A lone tryptophan marks this site: of the target residues that the binder meets, it is the only one in a loop, while the rest lie on helices, where arginines and glutamates alternate with a few greasy or small side chains. The target is an IstB-like ATP-binding domain-containing protein from Pseudomonadota, and the binder is a nanobody. Everything said here about structure and binding is computed; none of it has been measured at the bench.

The target sequence is: MSTPAYDAGRLALMLNELSLPTIARLWPEFAERSDKEGWQATRLIGALLEHELAERAKRRIERHRAESHLGSNQDACDLRLQH
The starting nanobody is: QVQLVESGGGLVQAGGSLRLSCAASGRTFSIFVMGWFRQAQGKEREFVATIDLGGGSTYYTNSVKGRFTISRDDATNTVYLQMNSLKPEDTAIYYCAAGTPLGPSLPPRPEGYNYWGQGTQVTVSS

Co-folded model of the target and the binder:
């Protein structure tokens, strides 16, 4: 017999508590695709995590660029490793 | 970490065809929206084509619709852009990009893509 599913509202609360906004946005669509296409659970979890990590990296780069005049105006001449 | 490498660019006469390839290393492309963008000399990077996860929905900028076809092969982590009936205005550096699904309502924009290739030059002579 199936166990009760987690309430979507509770999942949203927990995801926000853990600071996982990308997963919070994507999981309904990815869960639906997983159900329709028969994804293994590791593929679903991995896909959500990959996107969360990718979005975090993008936000970090965008924040750094906003804090640096060089990232927006002189990138060809002043390119450098940021870390 | 995803790295994208484009290939297949070159010099071609107007009316000709090229097929661009974008190979991924390091990760699985099947969970990403894939797209092609291009940047002509002195212009901003512009959207060309996008293909959803699993090869479902495709979308094209108007100037290439009917001439270009985007496709993906998730088994080999490769995205293709078949370019037919090429015109001099198609001359640009073409970039492959991988991004997070943003839902069906948003136009494809560079800000929606997380990973980018280094680009391949396509030059169409008259």
């Amino acid at each position: 017999m199936s166990t009760p599913a987690y309430d979507a509202g509770r999942l949203a609360l927990m995801l926000n508590e853990l600071s996982l906004p990308t997963i919070a946005r994507l999981w309904p669509e990815f869960a639906e695709r997983s159900d329709k296409e028969g994804w293994q659970a590791t593929r679903l979890i991995g896909a959500l995590l990959e996107h969360e990590l990718a979005e975090r990296a993008k936000r970090r780069i965008e924040r750094h660029r906003a804090e640096s005049h060089l990232g927006s105006n002189q990138d060809a001449c002043d390119l450098r490793l940021q870390h | 970490q995803v790295q994208l490498v484009e290939s297949g660019g070159g010099l071609v006469q107007a009316g000709g065809s090229l097929r661009l390839s974008c190979a991924a290393s390091g990760r699985t492309f099947s969970i990403f929206v894939m797209g092609w963008f291009r940047q002509a000399q002195g212009k901003e990077r512009e959207f060309v084509a996008t293909i959803d996860l699993g090869g479902g929905s495709t979308y094209y900028t108007n100037s290439v619709k009917g001439r270009f076809t985007i496709s993906r092969d998730d088994a080999t982590n490769t995205v293709y852009l078949q370019m037919n009936s090429l015109k001099p205005e198609d001359t640009a550096i073409y970039y492959c990009a991988a991004g997070t699904p943003l839902g069906p309502s948003l136009p494809p924009r560079p800000e929606g893509y997380n990973y980018w290739g280094q680009g391949t030059q396509v030059t169409v002579s008259s």

Residues are numbered sequentially along each chain as shown, not by an antibody scheme. The tryptophan is Trp39 of the target. Around it lie Leu26, Phe30, Ala47 and Ala54, which offer nonpolar surface, and the charged residues Arg25, Glu29, Arg33, Arg43, Glu50, Glu55 and Lys58, with His51 among them. In the starting model, binder CDR1 (Arg27, Ser30, Ile31, Phe32) faces Arg43, Ala47, Glu50 and His51. In CDR2, Asp52 forms a salt bridge with target Arg33, and Leu53 rests against Phe30 and Arg33. CDR3 covers Leu26, Phe30 and the stretch from His51 to Lys58. This design is the first current lead.

In the mutant with leucine in place of Ile31 and phenylalanine in place of Tyr115, recognition of the target is predicted to equal that of the current lead, which stays unchanged. In CDR1, Ile31 lies against target Ala47 and Glu50, and its backbone hydrogen-bonds to His51. Leu31 keeps the backbone bond and Ala47 but exchanges Glu50 for Phe30 and Trp39. In CDR3, Phe115 touches Ala54 as Tyr115 does, which suggests that the tyrosine hydroxyl matters little here.

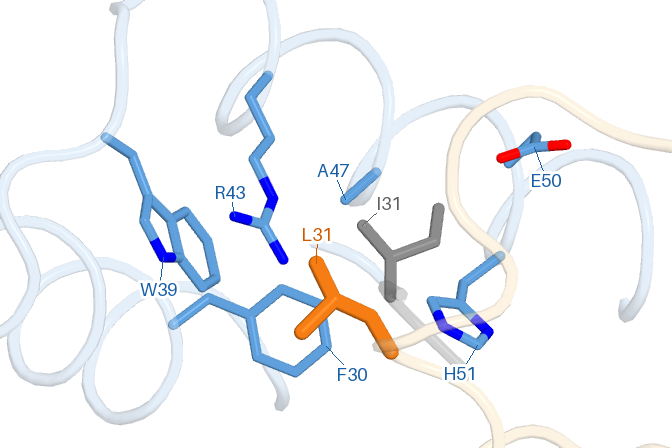
Leucine (orange) in place of binder Ile31 (gray), with target residues Phe30, Trp39, Arg43, Ala47, Glu50 and His51 in blue. Dashes in these pictures mark polar contacts in a single prediction; the text counts only contacts that most of the models share.

The next mutation is isoleucine in place of Ser30, in CDR1. There is reason to expect that it makes binding to the target weaker, and the current lead stands. Ser30 hydrogen-bonds to target Arg43. The model does not settle on a position for Ile30, so its contacts are unknown; a plausible reason is that isoleucine cannot replace the side-chain hydrogen bond, at least with the rest of the loop as it is.

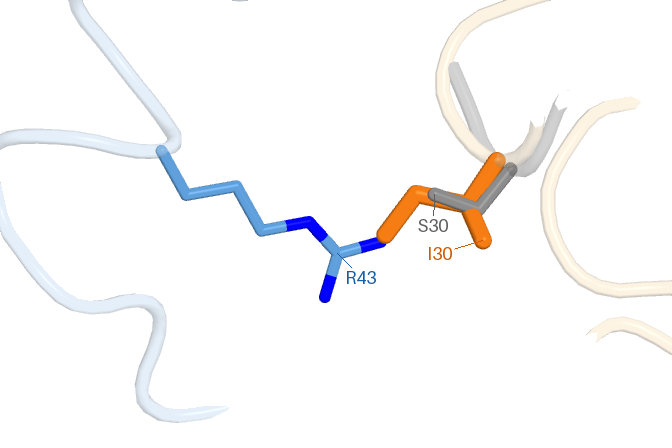
Isoleucine in place of binder Ser30, laid onto the earlier design's pose, with target Arg43.

Consider glutamate in place of Ser30 together with glutamine in place of Leu53. Relative to the current lead, the predicted affinity is lowered, and the pair is dropped. Ser30 bonds to target Arg43, and Leu53 in CDR2 rests on Phe30 and Arg33. Neither new side chain is placed reliably. Glutamate should suit an arginine by charge, whereas polar glutamine probably suits Phe30 less well than leucine does, but the two effects cannot be separated.

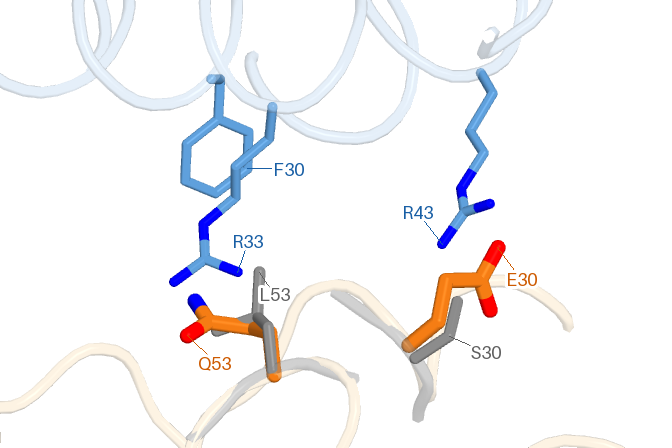
Glutamate in place of binder Ser30 and glutamine in place of Leu53, laid onto the earlier design's pose, with target Phe30, Arg33 and Arg43.

In the mutant with tryptophan in place of Phe32, recognition of the target is predicted to be improved over the current lead, and this mutant takes its place. Phe32, in CDR1, lies against target His51. Trp32 keeps that contact and reaches Ala54 as well. The larger aromatic surface probably accounts for the gain.

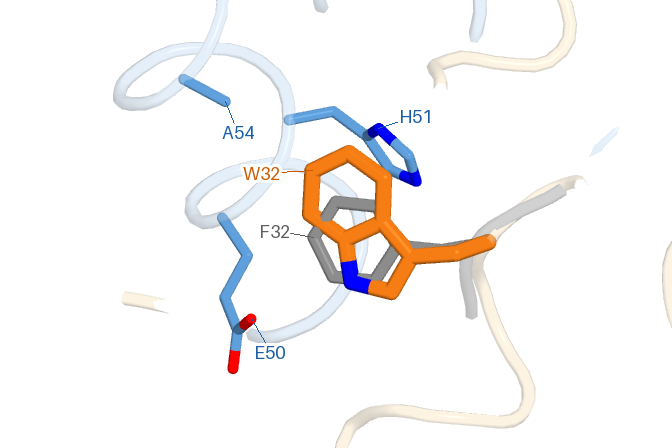
Tryptophan in place of binder Phe32, with target Glu50, His51 and Ala54.

The following mutant carries leucine in place of Trp32 and tryptophan in place of Leu102. There is reason to expect that the pair makes binding much weaker, so Trp32 and Leu102 are retained. Trp32 covers target His51 and Ala54, while Leu102, in CDR3, lies against Arg25 and Leu26. The new contacts cannot be read with any certainty. Leucine gives up the aromatic surface at 32, and tryptophan may be too bulky at 102; the damage cannot be assigned to either alone.

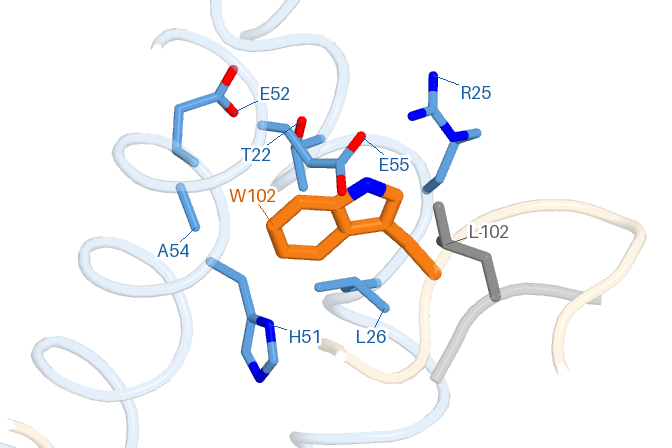
Tryptophan in place of binder Leu102, laid onto the earlier design's pose, with target Thr22, Arg25, Leu26, His51, Glu52, Ala54 and Glu55.

Consider phenylalanine in place of Arg27 together with isoleucine in place of Ser30. Relative to the current lead, the predicted affinity is raised, and the double mutant becomes the new lead. Arg27 has no steady partner on the target beforehand, and Phe27 only grazes Glu50. Ile30 exchanges the hydrogen bond to Arg43 for packing against that residue. Nearby, the Thr28 backbone and Trp32 each gain a hydrogen bond to Glu50, although Leu102 loses Leu26, and Asn114 and Tyr115 lose Ala54. The new bonds to Glu50 may outweigh those losses. Isoleucine at 30 is predicted to be harmful when tried alone in an earlier background, so its effect appears to depend on its surroundings, and the share owed to Phe27 remains open.

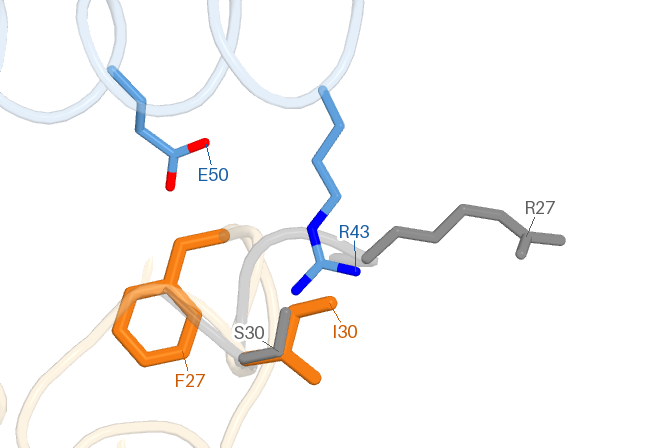
Phenylalanine in place of binder Arg27 and isoleucine in place of Ser30, with target Arg43 and Glu50.

In the mutant with leucine in place of Glu111, recognition of the target is predicted to equal that of the current lead, which is kept. This CDR3 residue hydrogen-bonds to target Lys58 through its backbone, and Leu111 does the same. Since the bond does not involve the side chain, the loss of the carboxylate is probably tolerable. Tyr115 also regains contact with Ala54, without a visible benefit.

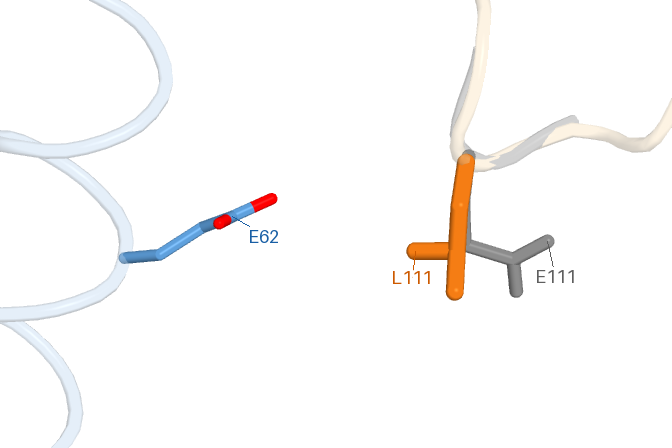
Leucine in place of binder Glu111, with target Glu62.

Next come methionine in place of Thr100 and glycine in place of Tyr115, both in CDR3. There is reason to expect that together they make binding much weaker, and neither is carried forward. Thr100 touches target His51 and Glu55 and hydrogen-bonds to Glu55; Tyr115 makes only slight contact with Ala54. No dependable placement emerges for the replacements. Methionine cannot readily supply the threonine's hydrogen bond, and glycine removes a whole aromatic side chain, but the pair does not show which loss matters more.

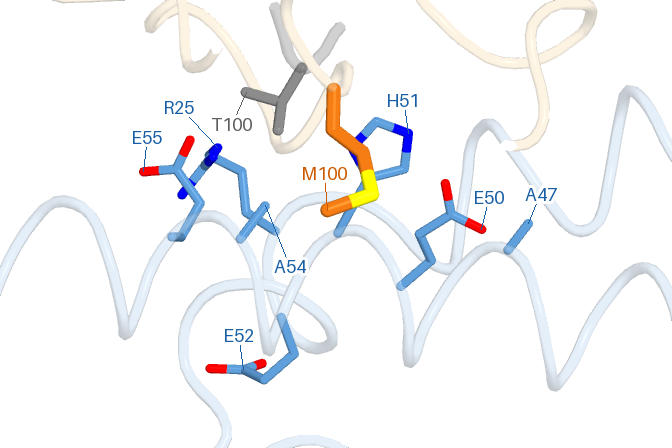
Methionine in place of binder Thr100, laid onto the earlier design's pose, with target Arg25, Ala47, Glu50, His51, Glu52, Ala54 and Glu55.

Consider tyrosine in place of Phe27 together with leucine in place of Tyr115. Relative to the current lead, the predicted affinity is greatly lowered, and the lead is unchanged. Phe27 and Tyr115 make only light contact, with target Glu50 and Ala54 respectively, and the model leaves the new side chains unresolved. Such small contacts do not explain so large a loss. The loss of the aromatic ring at 115 is one possible cause, since phenylalanine there is part of a neutral pair.

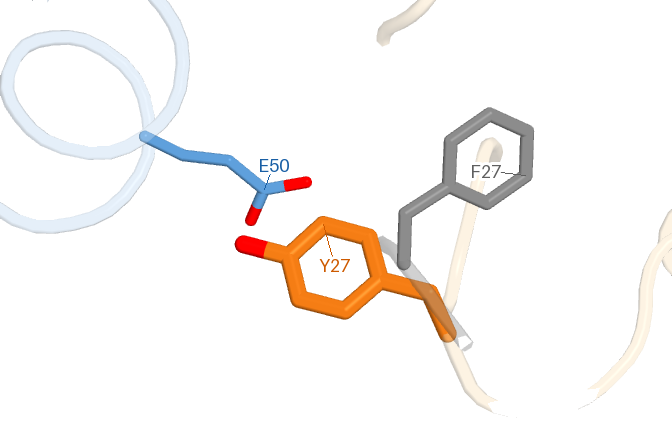
Tyrosine in place of binder Phe27, laid onto the earlier design's pose, with target Glu50.

In the mutant with tryptophan in place of Leu102 and threonine in place of Gly112, recognition of the target is predicted to be far poorer than in the current lead, which remains in force. Leu102 lies against target Arg25, and Gly112 lightly touches Lys58. The contacts of the mutant are not resolved. Both replacements are larger than the residues they displace, so crowding in CDR3 is a reasonable suspicion, though not one that can be pinned to either position.

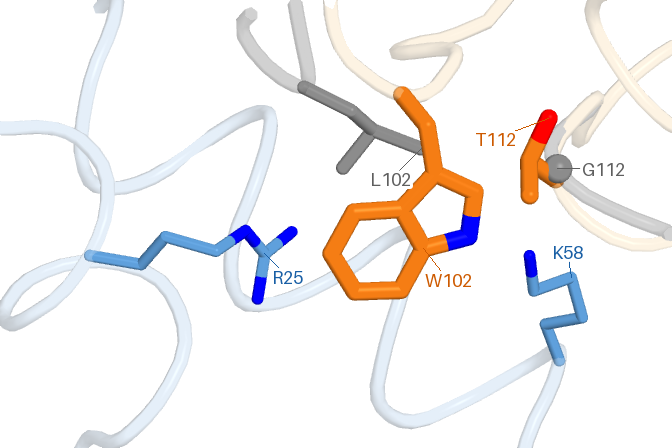
Tryptophan in place of binder Leu102 and threonine in place of Gly112, laid onto the earlier design's pose, with target Arg25 and Lys58.

The next pair is alanine in place of Thr100 and glutamine in place of Tyr113. There is reason to expect that it makes binding to the target stronger, and it becomes the current lead. Thr100 touches His51 and Glu55 and hydrogen-bonds to Glu55. Ala100 gives up that bond and sits against Leu26 and His51, while Pro101 loses Leu26. Position 113 only skims Lys58 before and after. A small nonpolar side chain probably suits Leu26, but the mutations are not tested apart.

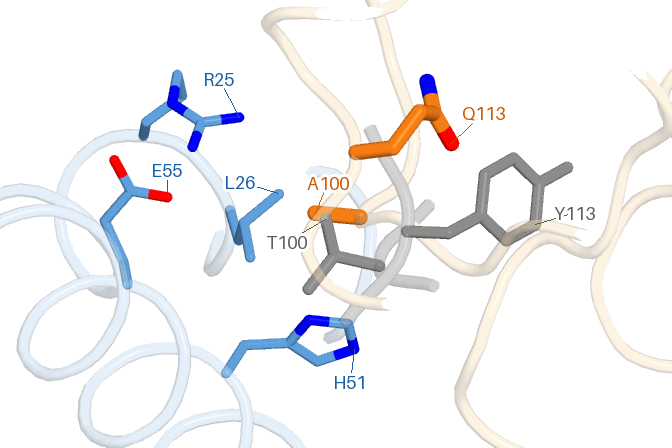
Alanine in place of binder Thr100 and glutamine in place of Tyr113, with target Arg25, Leu26, His51 and Glu55.

Consider leucine in place of Phe27 together with alanine in place of Leu53. Relative to the current lead, the predicted affinity is neither raised nor lowered, and the lead stays. Leu27 grazes target Glu50 as Phe27 does. Leu53 covers Phe30 and Arg33, whereas Ala53 only brushes Arg33, and Asp52 loses its salt bridge with Arg33. In exchange, the Ile30 backbone bonds to Arg33 and Asn114 packs against Ala54. These gains may offset the losses.

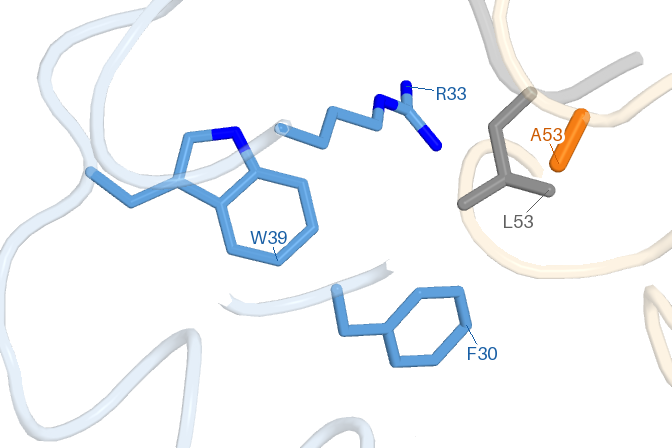
Alanine in place of binder Leu53, with target Phe30, Arg33 and Trp39.

In the mutant with histidine in place of Asn114, recognition of the target is predicted to be poorer than in the current lead, so Asn114 stays. In CDR3, Asn114 only lightly touches target Ala54, Glu55 and Lys58. His114 packs against Ala54 and Lys58 and hydrogen-bonds to Glu55. The contacts look richer, not poorer, and do not explain the result.

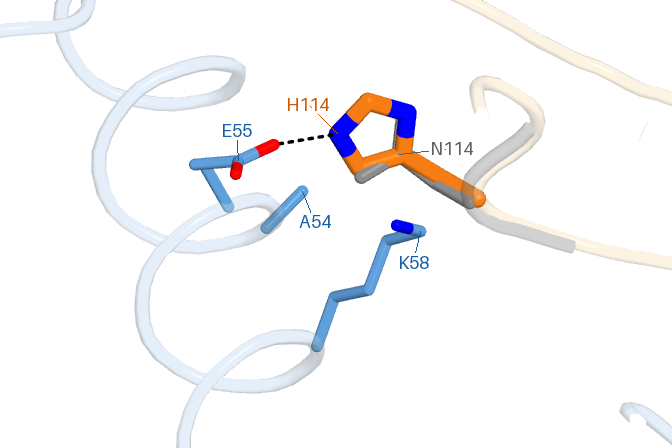
Histidine in place of binder Asn114, with target Ala54, Glu55 and Lys58.

The next mutation is asparagine in place of Ile31. There is reason to expect that it makes binding to the target stronger, and the mutant becomes the current lead. Ile31 packs against target Ala47 and Glu50, with its backbone bonded to His51. Asn31 keeps Ala47 and the backbone bond, and adds a hydrogen bond to Arg43. The Ile30 backbone also bonds to Arg43, Trp32 packs on Glu50, and Asn114 on Ala54. A polar side chain beside Arg43 is the likely advantage.

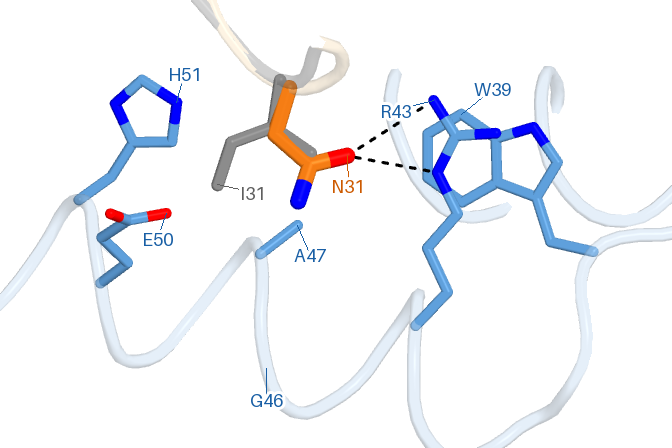
Asparagine in place of binder Ile31, with target Trp39, Arg43, Gly46, Ala47, Glu50 and His51.

Consider glutamate in place of Asn31. Relative to the current lead, the predicted affinity is lowered, and Asn31 is retained. Glu31 replaces the hydrogen bond to target Arg43 with a salt bridge, and keeps Ala47 and the backbone bond to His51. Around it, however, the Ile30 backbone loses Arg43, Trp32 loses its packing on Glu50, and Leu53 loses Trp39. The added charge probably does not repay these losses.

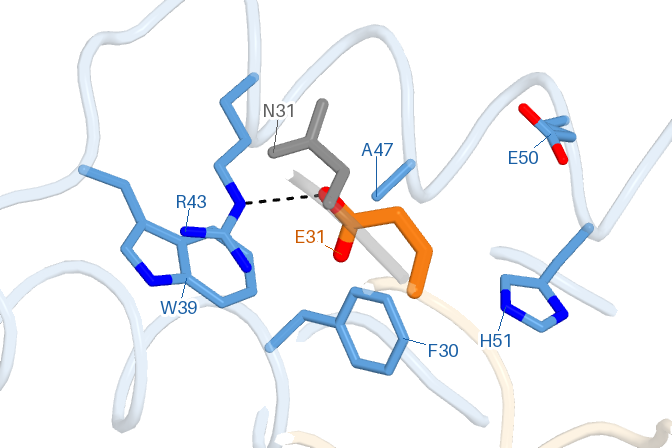
Glutamate in place of binder Asn31, with target Phe30, Trp39, Arg43, Ala47, Glu50 and His51.

In the mutant with threonine in place of Leu53 and aspartate in place of Glu111, recognition of the target is predicted to be far poorer than in the current lead, which is left as it is. Leu53 packs against target Phe30 and Trp39, and the Glu111 backbone bonds to Lys58. The mutant's own contacts remain undefined. Threonine is more polar than leucine and probably suits the two aromatic residues less well, but the part played by aspartate is unknown.

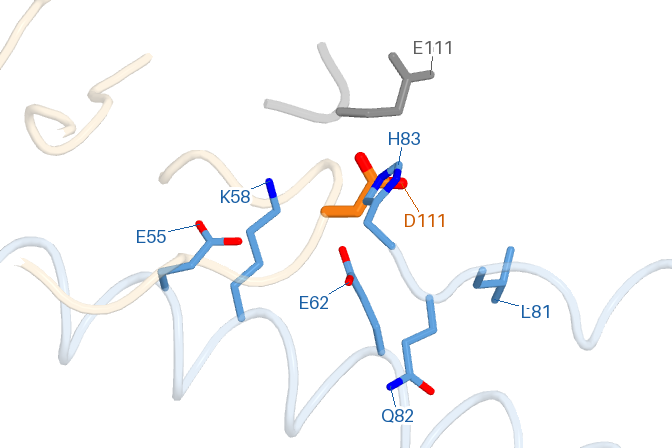
Aspartate in place of binder Glu111, laid onto the earlier design's pose, with target Glu55, Lys58, Glu62, Leu81, Gln82 and His83.

The next mutant has glycine in place of Ala100 and isoleucine in place of Arg109. There is reason to expect that the pair makes binding much weaker, and the current lead is kept. Ala100 packs against target Leu26; Arg109 has no steady contact with the target. The replacements cannot be placed with confidence. Glycine lacks the methyl group that meets Leu26, which may contribute, but the contacts say nothing about Arg109.

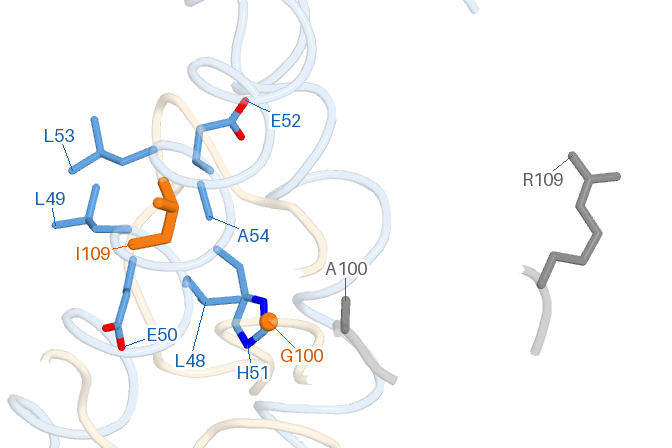
Glycine in place of binder Ala100 and isoleucine in place of Arg109, laid onto the earlier design's pose, with target Leu48, Leu49, Glu50, His51, Glu52, Leu53 and Ala54.

The best design overall is therefore the asparagine-31 mutant, which also carries Phe27, Ile30, Trp32, Ala100 and Gln113. It is predicted to bind far more strongly than the starting nanobody.

The final sequence is: QVQLVESGGGLVQAGGSLRLSCAASGFTFINWVMGWFRQAQGKEREFVATIDLGGGSTYYTNSVKGRFTISRDDATNTVYLQMNSLKPEDTAIYYCAAGAPLGPSLPPRPEGQNYWGQGTQVTVSS

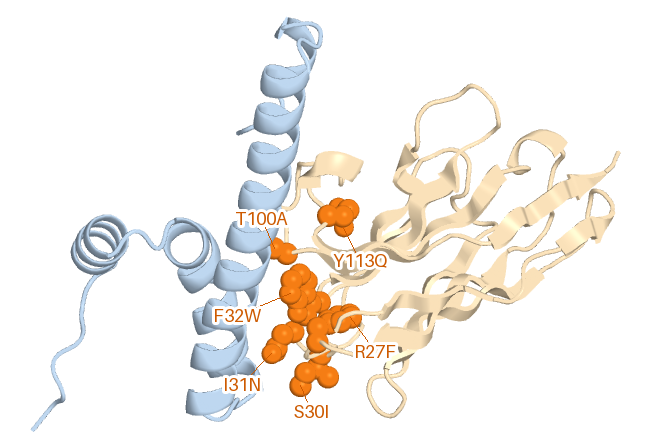
The whole final complex, with the target in pale blue, the binder in pale orange and the side chains that differ from the start as orange spheres.

What this target wants from a binder, as far as the predictions favor anything, is a CDR1 that joins aromatic surface to polar reach. Position 32 favors tryptophan, which meets Glu50, His51 and Ala54. Position 31 favors a neutral polar side chain: asparagine bonds to Arg43, whereas glutamate is predicted to be worse despite its salt bridge. Isoleucine at 30 is favored only alongside phenylalanine at 27. In CDR2, Leu53 covers Phe30 and Trp39; alanine is tolerated in one pair, while polar replacements appear only in pairs that lose. Asp52, never varied, pairs with Arg33.

In CDR3, small alanine at 100 is favored near Leu26, though it arrives with Gln113, and methionine and glycine occur only in losing pairs. Tryptophan at 102 is best avoided, since both pairs containing it are predicted to fail badly. An aromatic residue at 115 seems prudent, and Asn114 is preferred to histidine for reasons the contacts do not reveal. At 111 the backbone makes the bond to Lys58, so leucine is tolerated; aspartate remains in doubt.